A phenylalanine on a helix of the target, a DUF1858 domain-containing protein from the FCB group, offered its aromatic ring to an 80-residue minibinder. All structures and effects on binding described here were computed rather than measured, and may be mistaken.

Target sequence: MKKLITPDILIEDLVREFPELVGPLKDEGIVCLACGEPVWGTLGAQAEEKGITEIDDLVARMNTFLSATELTEN

Starting binder: SMSLKYLLKAIKALIKAIEKGKAPPEMIEEIIELIEWYLEKAGLDPSFKERFQKIIEENEGDKEKLLEELRKFKEEVEQQ

Predicted structure:
Amino acid sequence: MKKLITPDILIEDLVREFPELVGPLKDEGIVCLACGEPVWGTLGAQAEEKGITEIDDLVARMNTFLSATELTEN
Amino acid sequence: SMSLKYLLKAIKALIKAIEKGKAPPEMIEEIIELIEWYLEKAGLDPSFKERFQKIIEENEGDKEKLLEELRKFKEEVEQQ
Repeated sequence: MKKLITPDILIEDLVREFPELVGPLKDEGIVCLACGEPVWGTLGAQAEEKGITEIDDLVARMNTFLSATELTEN
Repeated sequence: SMSLKYLLKAIKALIKAIEKGKAPPEMIEEIIELIEWYLEKAGLDPSFKERFQKIIEENEGDKEKLLEELRKFKEEVEQQ
């Protein structure tokens, strides 16, 4: 599976293009939606704001989760 | 919890990848690591992570036995 997101992705784009990541990200402490609206800024900026120091590992897990979702679709 | 839902999805993906036999070794390794992360964070007894690691280690090279053990493991997680 190709790597699909990076820390530079805007949360707005993430929610639009990869809605399946909203749950896993919330589980790791990153809230993508507030009051029904996408949170401002990039994934990396939100991770930093939440005190997440291993952003590359988080991104790798999210891209692996996307691969797993694709395998289990249907 | 939400972590349990995603853990089960990852285990299902691992089983499918092994069944099909077409997944790159790197993808298999990534999914295994994702499962280990969720086992750590899901609030399950630490023995679940240890048992998963043993299933992988002890059944290397025996596809049918590995699949059988992974399916049993998935069922046990589902009962949590």

That phenylalanine, F65, met Y6 and K9 from the binder's first helix and L34 from its second. On one side, binder M2 and W37 lay against the target's charged patch of D27, E28 and R61. On the other, binder K12 and A13 covered target A68, L71 and T72.

## Design 1: I31->M

The replacement I31->M ranked far worse than the start. The isoleucine, on helix 2, had only grazed target T64 and L71, yet with methionine the binder could not be placed reliably. A longer, more flexible side chain may have fitted poorly there.

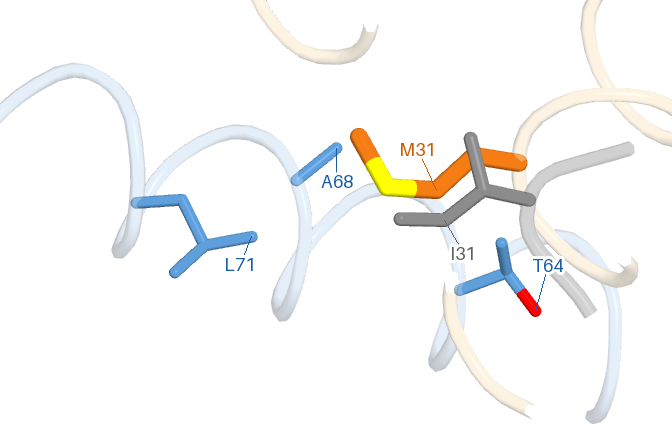
Binder I31->M, with the old side chain gray, the new one orange, and target T64, A68 and L71 blue. Each close-up shows one of several predicted models, with close polar atoms joined by dashes; the description keeps to bonds found in a majority of the models.

## Design 2: I31->M and W37->Y

Pairing I31->M with W37->Y was predicted to weaken binding greatly. The tryptophan, on helix 2, had rested against target E28 and R61, and no dependable complex emerged to show what the smaller tyrosine did. Since I31->M was damaging alone, the tyrosine could not be blamed.

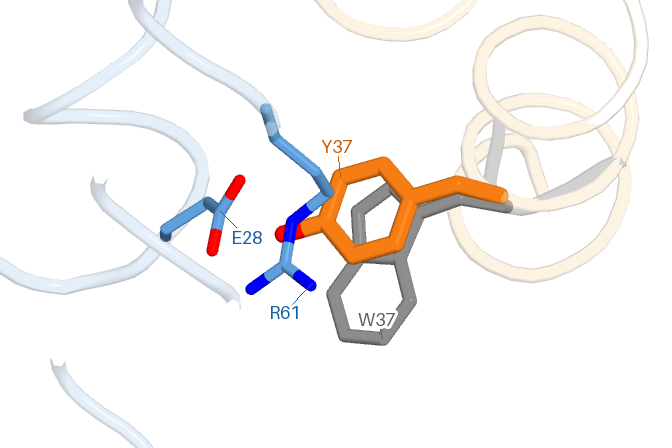
W37->Y overlaid on the earlier pose, beside target E28 and R61.

## Design 3: K9->R and E30->A

Together, K9->R and E30->A ranked worse. Lysine had leaned on target F65, whereas arginine only brushed F65, T69 and T72, and the binder shifted. Alanine kept the glutamate's faint contact with target T64, so looser packing on the ring was a plausible cause.

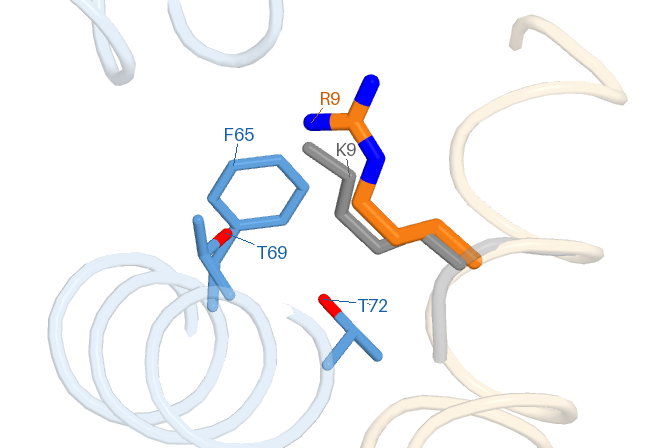
K9->R with target F65, T69 and T72.

## Design 4: M2->S and E30->V

M2->S with E30->V was computed to be very unfavorable and gave no trustworthy placement. Serine may have been too short to replace methionine against target D27. Valine, which generally suits helices poorly, may also have unsettled helix 2 near target T64.

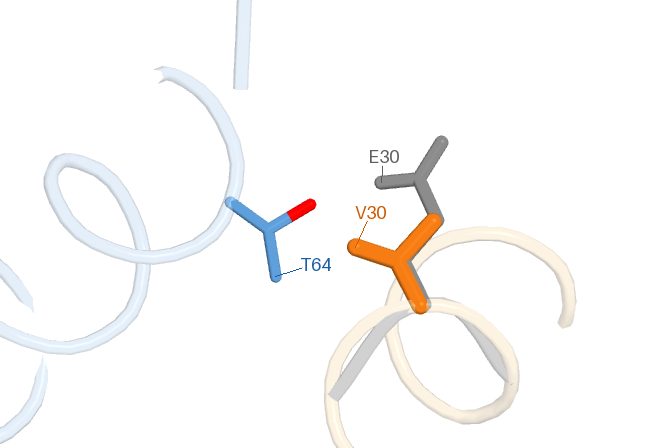
E30->V overlaid on the earlier pose, near target T64.

## Design 5: A13->I

A13->I was predicted to be very harmful. The alanine's methyl group, on helix 1, had fitted against target A68 and L71. With isoleucine the binding arrangement became uncertain, which suggested too little room for a branched side chain.

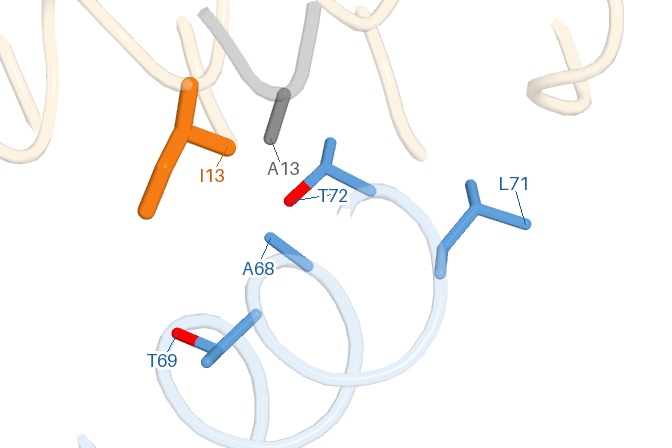
A13->I among target A68, T69, L71 and T72.

## Design 6: E30->R and W37->E

The design carrying E30->R and W37->E ranked far worse, and its position on the target was unresolved. The first replacement reversed a charge near target T64. The second exchanged a broad ring on target E28 and R61 for an acid that E28 might repel.

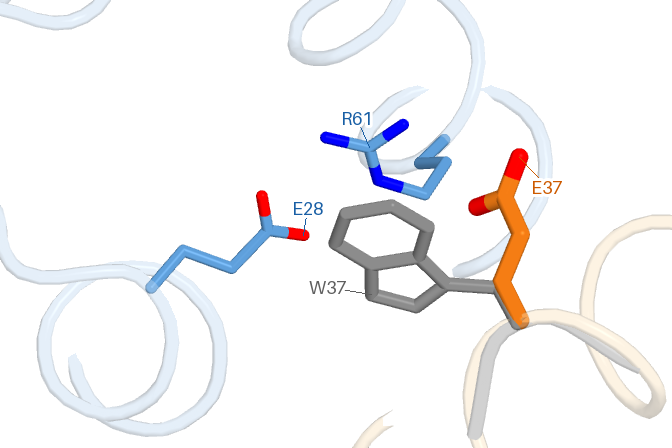
W37->E overlaid on the earlier pose, with target E28 and R61.

## Design 7: E30->D and I31->M

Combining E30->D with I31->M was computed to be unfavorable. Both original residues had lightly touched target T64, and the isoleucine also L71. The setback was smaller than with I31->M alone, but without a reliable complex the contacts could not explain why.

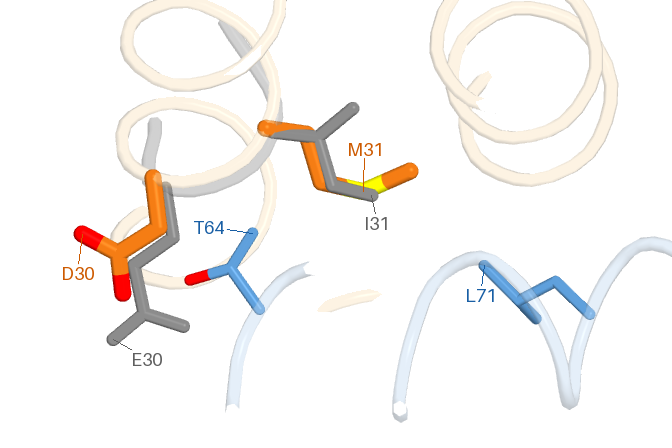
I31->M and E30->D near target T64 and L71.

## Design 8: Y6->L and A13->L

Y6->L with A13->L was predicted to weaken binding. Binder L6 kept target P24 and F65 but traded G23 for D27 and E28, while L13 kept A68 and traded L71 for F65. The binder moved, bringing its K16, M27 and I31 onto target T72, S67 and A68 respectively, as its K12 left T72 and its W37 left E28. Extra bulk at position 13 may have forced the move, though neither replacement was tested alone.

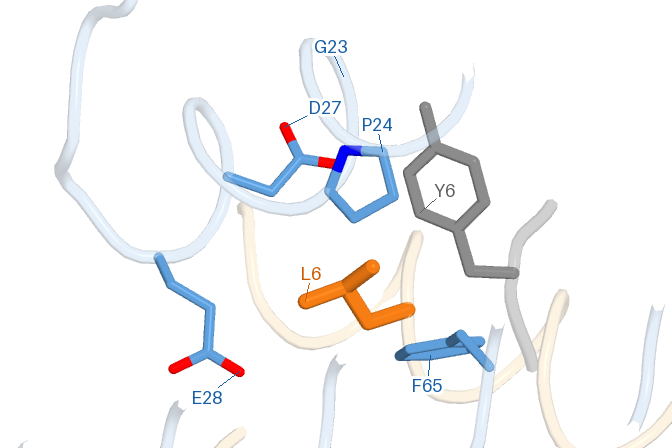
Y6->L with target G23, P24, D27, E28 and F65.

## Design 9: L34->V

L34->V ranked far worse. Leucine had reached from helix 2 to target R61, T64 and F65, and valine left no well-defined complex. Hydrophobicity alone was apparently insufficient without leucine's length and shape.

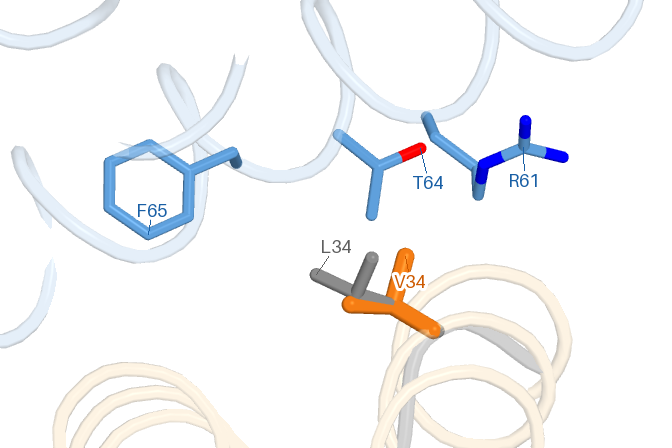
L34->V overlaid on the earlier pose, facing target R61, T64 and F65.

## Design 10: S3->D and E30->A

S3->D plus E30->A was predicted to be very harmful, with no credible placement. The serine, on helix 1, had skimmed target D27, so aspartate probably brought like charges together. The effect of alanine near target T64 could not be separated out.

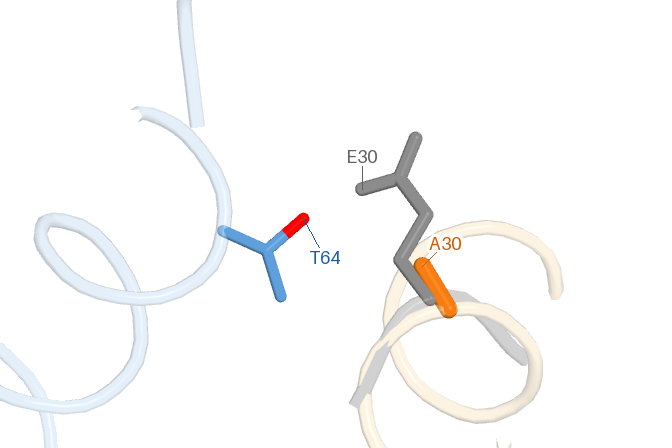
E30->A overlaid on the earlier pose, next to target T64.

## Design 11: A17->D and E30->R

With A17->D and E30->R, predicted binding weakened sharply. The original residues had made glancing contact with target L71 and T64 respectively, and the new ones could not be located with confidence. An acid beside the nonpolar L71 may have been costly, as may the charge reversal.

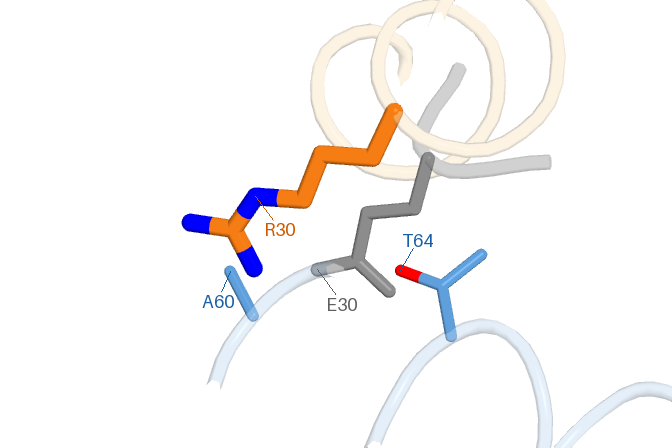
E30->R near target A60 and T64.

## Design 12: I31->H

I31->H was computed to be very unfavorable, leaving the complex uncertain. A polar ring replaced an aliphatic side chain bordering target T64 and L71. Taken with the methionine result, this suggested a preference for isoleucine's compact, nonpolar shape.

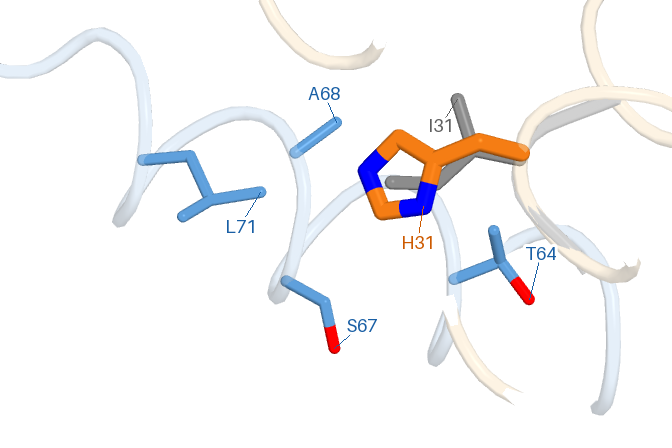
I31->H overlaid on the earlier pose, among target T64, S67, A68 and L71.

## Design 13: M27->L and E30->Q

M27->L with E30->Q ranked better than the start and became the best design so far. Where methionine had only grazed target L71, leucine settled against S67. Glutamine firmed up the contact with target T64, and the unchanged binder I31 gained packing on A68. Helix 2 seemed to sit closer with these uncharged side chains, although neither could take sole credit. Both were carried forward.

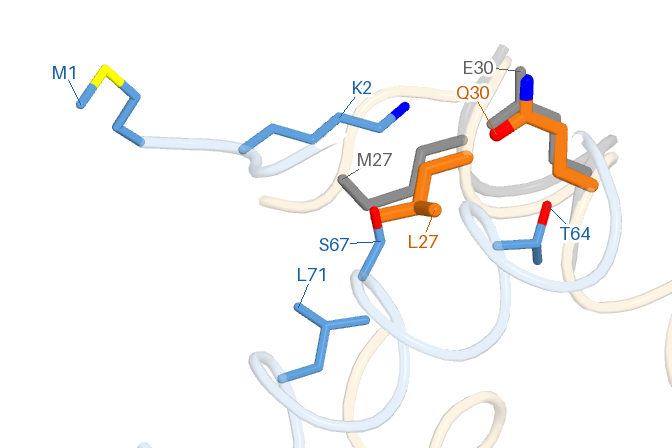
M27->L and E30->Q with target M1, K2, T64, S67 and L71.

## Design 14: Y6->E and E33->Y

Adding Y6->E and E33->Y ranked far worse than the best design so far and yielded no dependable pose. Binder Y6 had spread across target G23, P24, D27 and F65, whereas E33, on helix 2, had no lasting partner. Losing the ring and placing an acid near D27 was the likelier cause.

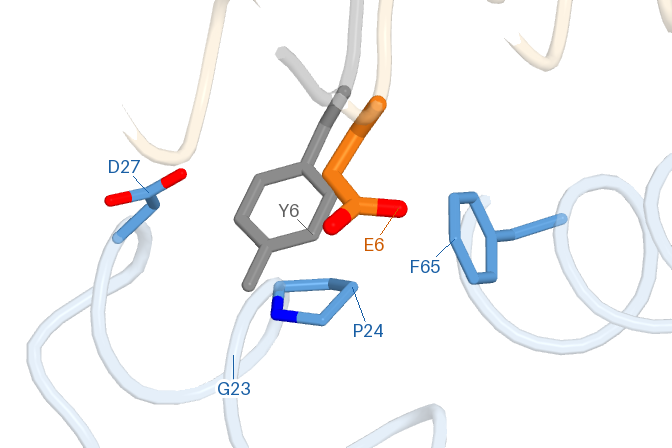
Y6->E beside target G23, P24, D27 and F65.

## Design 15: W37->Y and P46->E

W37->Y with P46->E was predicted to strengthen binding, and both replacements were kept. Tyrosine preserved the tryptophan's packing on target E28 and R61 and added hydrogen bonds to both, as suits a hydroxyl that can donate and accept. Binder K9 gained packing on target F65, and binder K41 lay against D27 and hydrogen-bonded to its backbone. Position 46, on helix 3, had no steady target contact before or after, so the contacts pointed to tyrosine without excluding an effect on the fold.

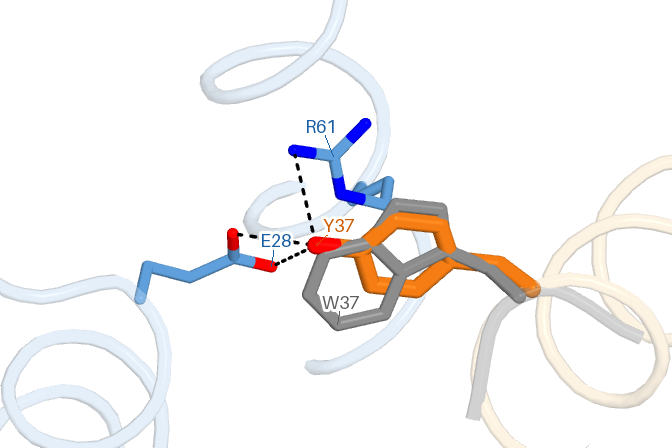
W37->Y with target E28 and R61.

## Design 16: K9->Y and L34->D

The pair K9->Y and L34->D was computed to be very unfavorable, and the binder found no reliable placement. Both original residues had pressed on target F65, and the leucine also on R61 and T64. Burying aspartate beside the ring probably cost more than any attraction to R61 repaid, and tyrosine may have added crowding.

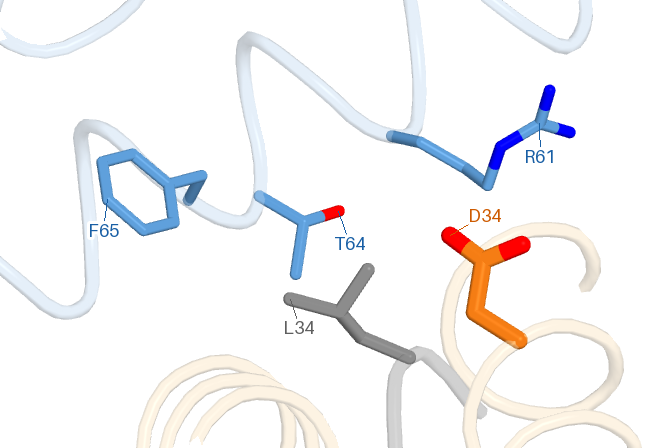
L34->D facing target R61, T64 and F65.

## Design 17: A13->G

A13->G was predicted to be helpful and was carried forward. Alanine had sat against target A68, while glycine only brushed A68, L71 and T72. Binder K16 gained packing on target L71, as did binder I31 on T64. In exchange, binder S3 and K41 lost their hydrogen bonds to target D27, and binder L27 its packing on L71. Glycine usually destabilizes helices, but removing the methyl group may have let neighboring side chains approach the target.

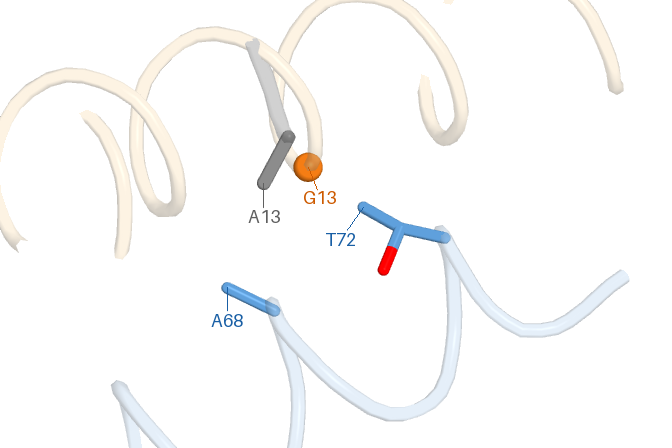
A13->G opposite target A68 and T72.

## Design 18: Y6->F and G13->A

Y6->F with G13->A ranked worse than the best design so far. Phenylalanine kept the tyrosine's contacts with target G23, P24, D27 and F65, and alanine returned to A68. Binder S3 and K41 regained their hydrogen bonds to D27, but binder K16 and I31 lost their packing on target L71 and T64, and Y37 its hydrogen bond to R61. This largely reversed the previous design's changes, implicating alanine, though the missing hydroxyl could also have mattered.

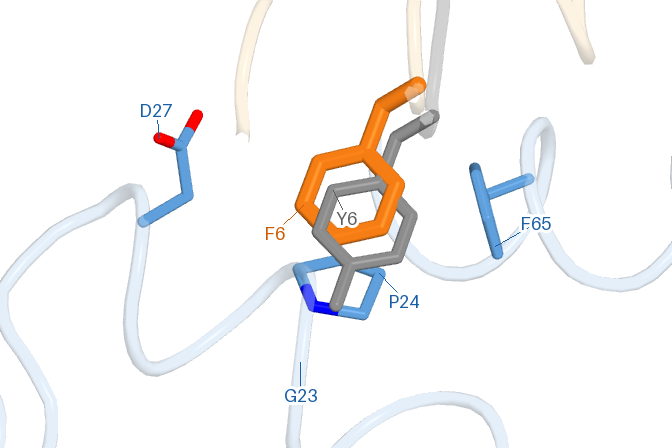
Y6->F against target G23, P24, D27 and F65.

## What the target wanted

Design 17 was the best overall, carrying A13->G, M27->L, E30->Q, W37->Y and P46->E. It ranked far better than the start, and its interface was predicted with confidence.

Final binder: SMSLKYLLKAIKGLIKAIEKGKAPPELIEQIIELIEYYLEKAGLDESFKERFQKIIEENEGDKEKLLEELRKFKEEVEQQ

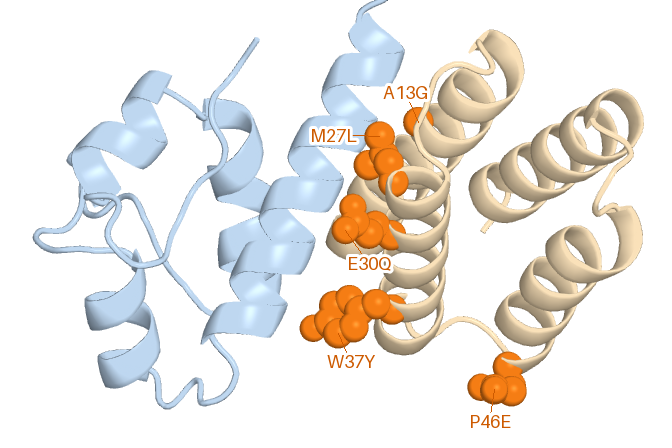
The final complex, with the target pale blue, the binder pale orange and the side chains that differ from the start as orange spheres.

The predictions favored surrounding target F65 with nonpolar surface, supplied by binder Y6, K9, L34 and Y38. An aromatic ring suited position 6, leucine position 34, and isoleucine position 31, against target T64 and A68. At the charged end they favored tyrosine at 37, hydrogen-bonded to target E28 and R61, with binder M2 resting on D27.

At the other end, they favored glycine at 13 and, as a pair, leucine at 27 and glutamine at 30. There binder K12 and K16 covered target T72, K16 also reached L71, and binder K20 hydrogen-bonded to the backbone of L71 and N74.

The predictions disfavored bulk at binder position 13, methionine or histidine at 31, and the shorter valine at 34. Acids at 3, 6, 17, 34 and 37 also appeared best avoided, although each was tried only alongside another replacement.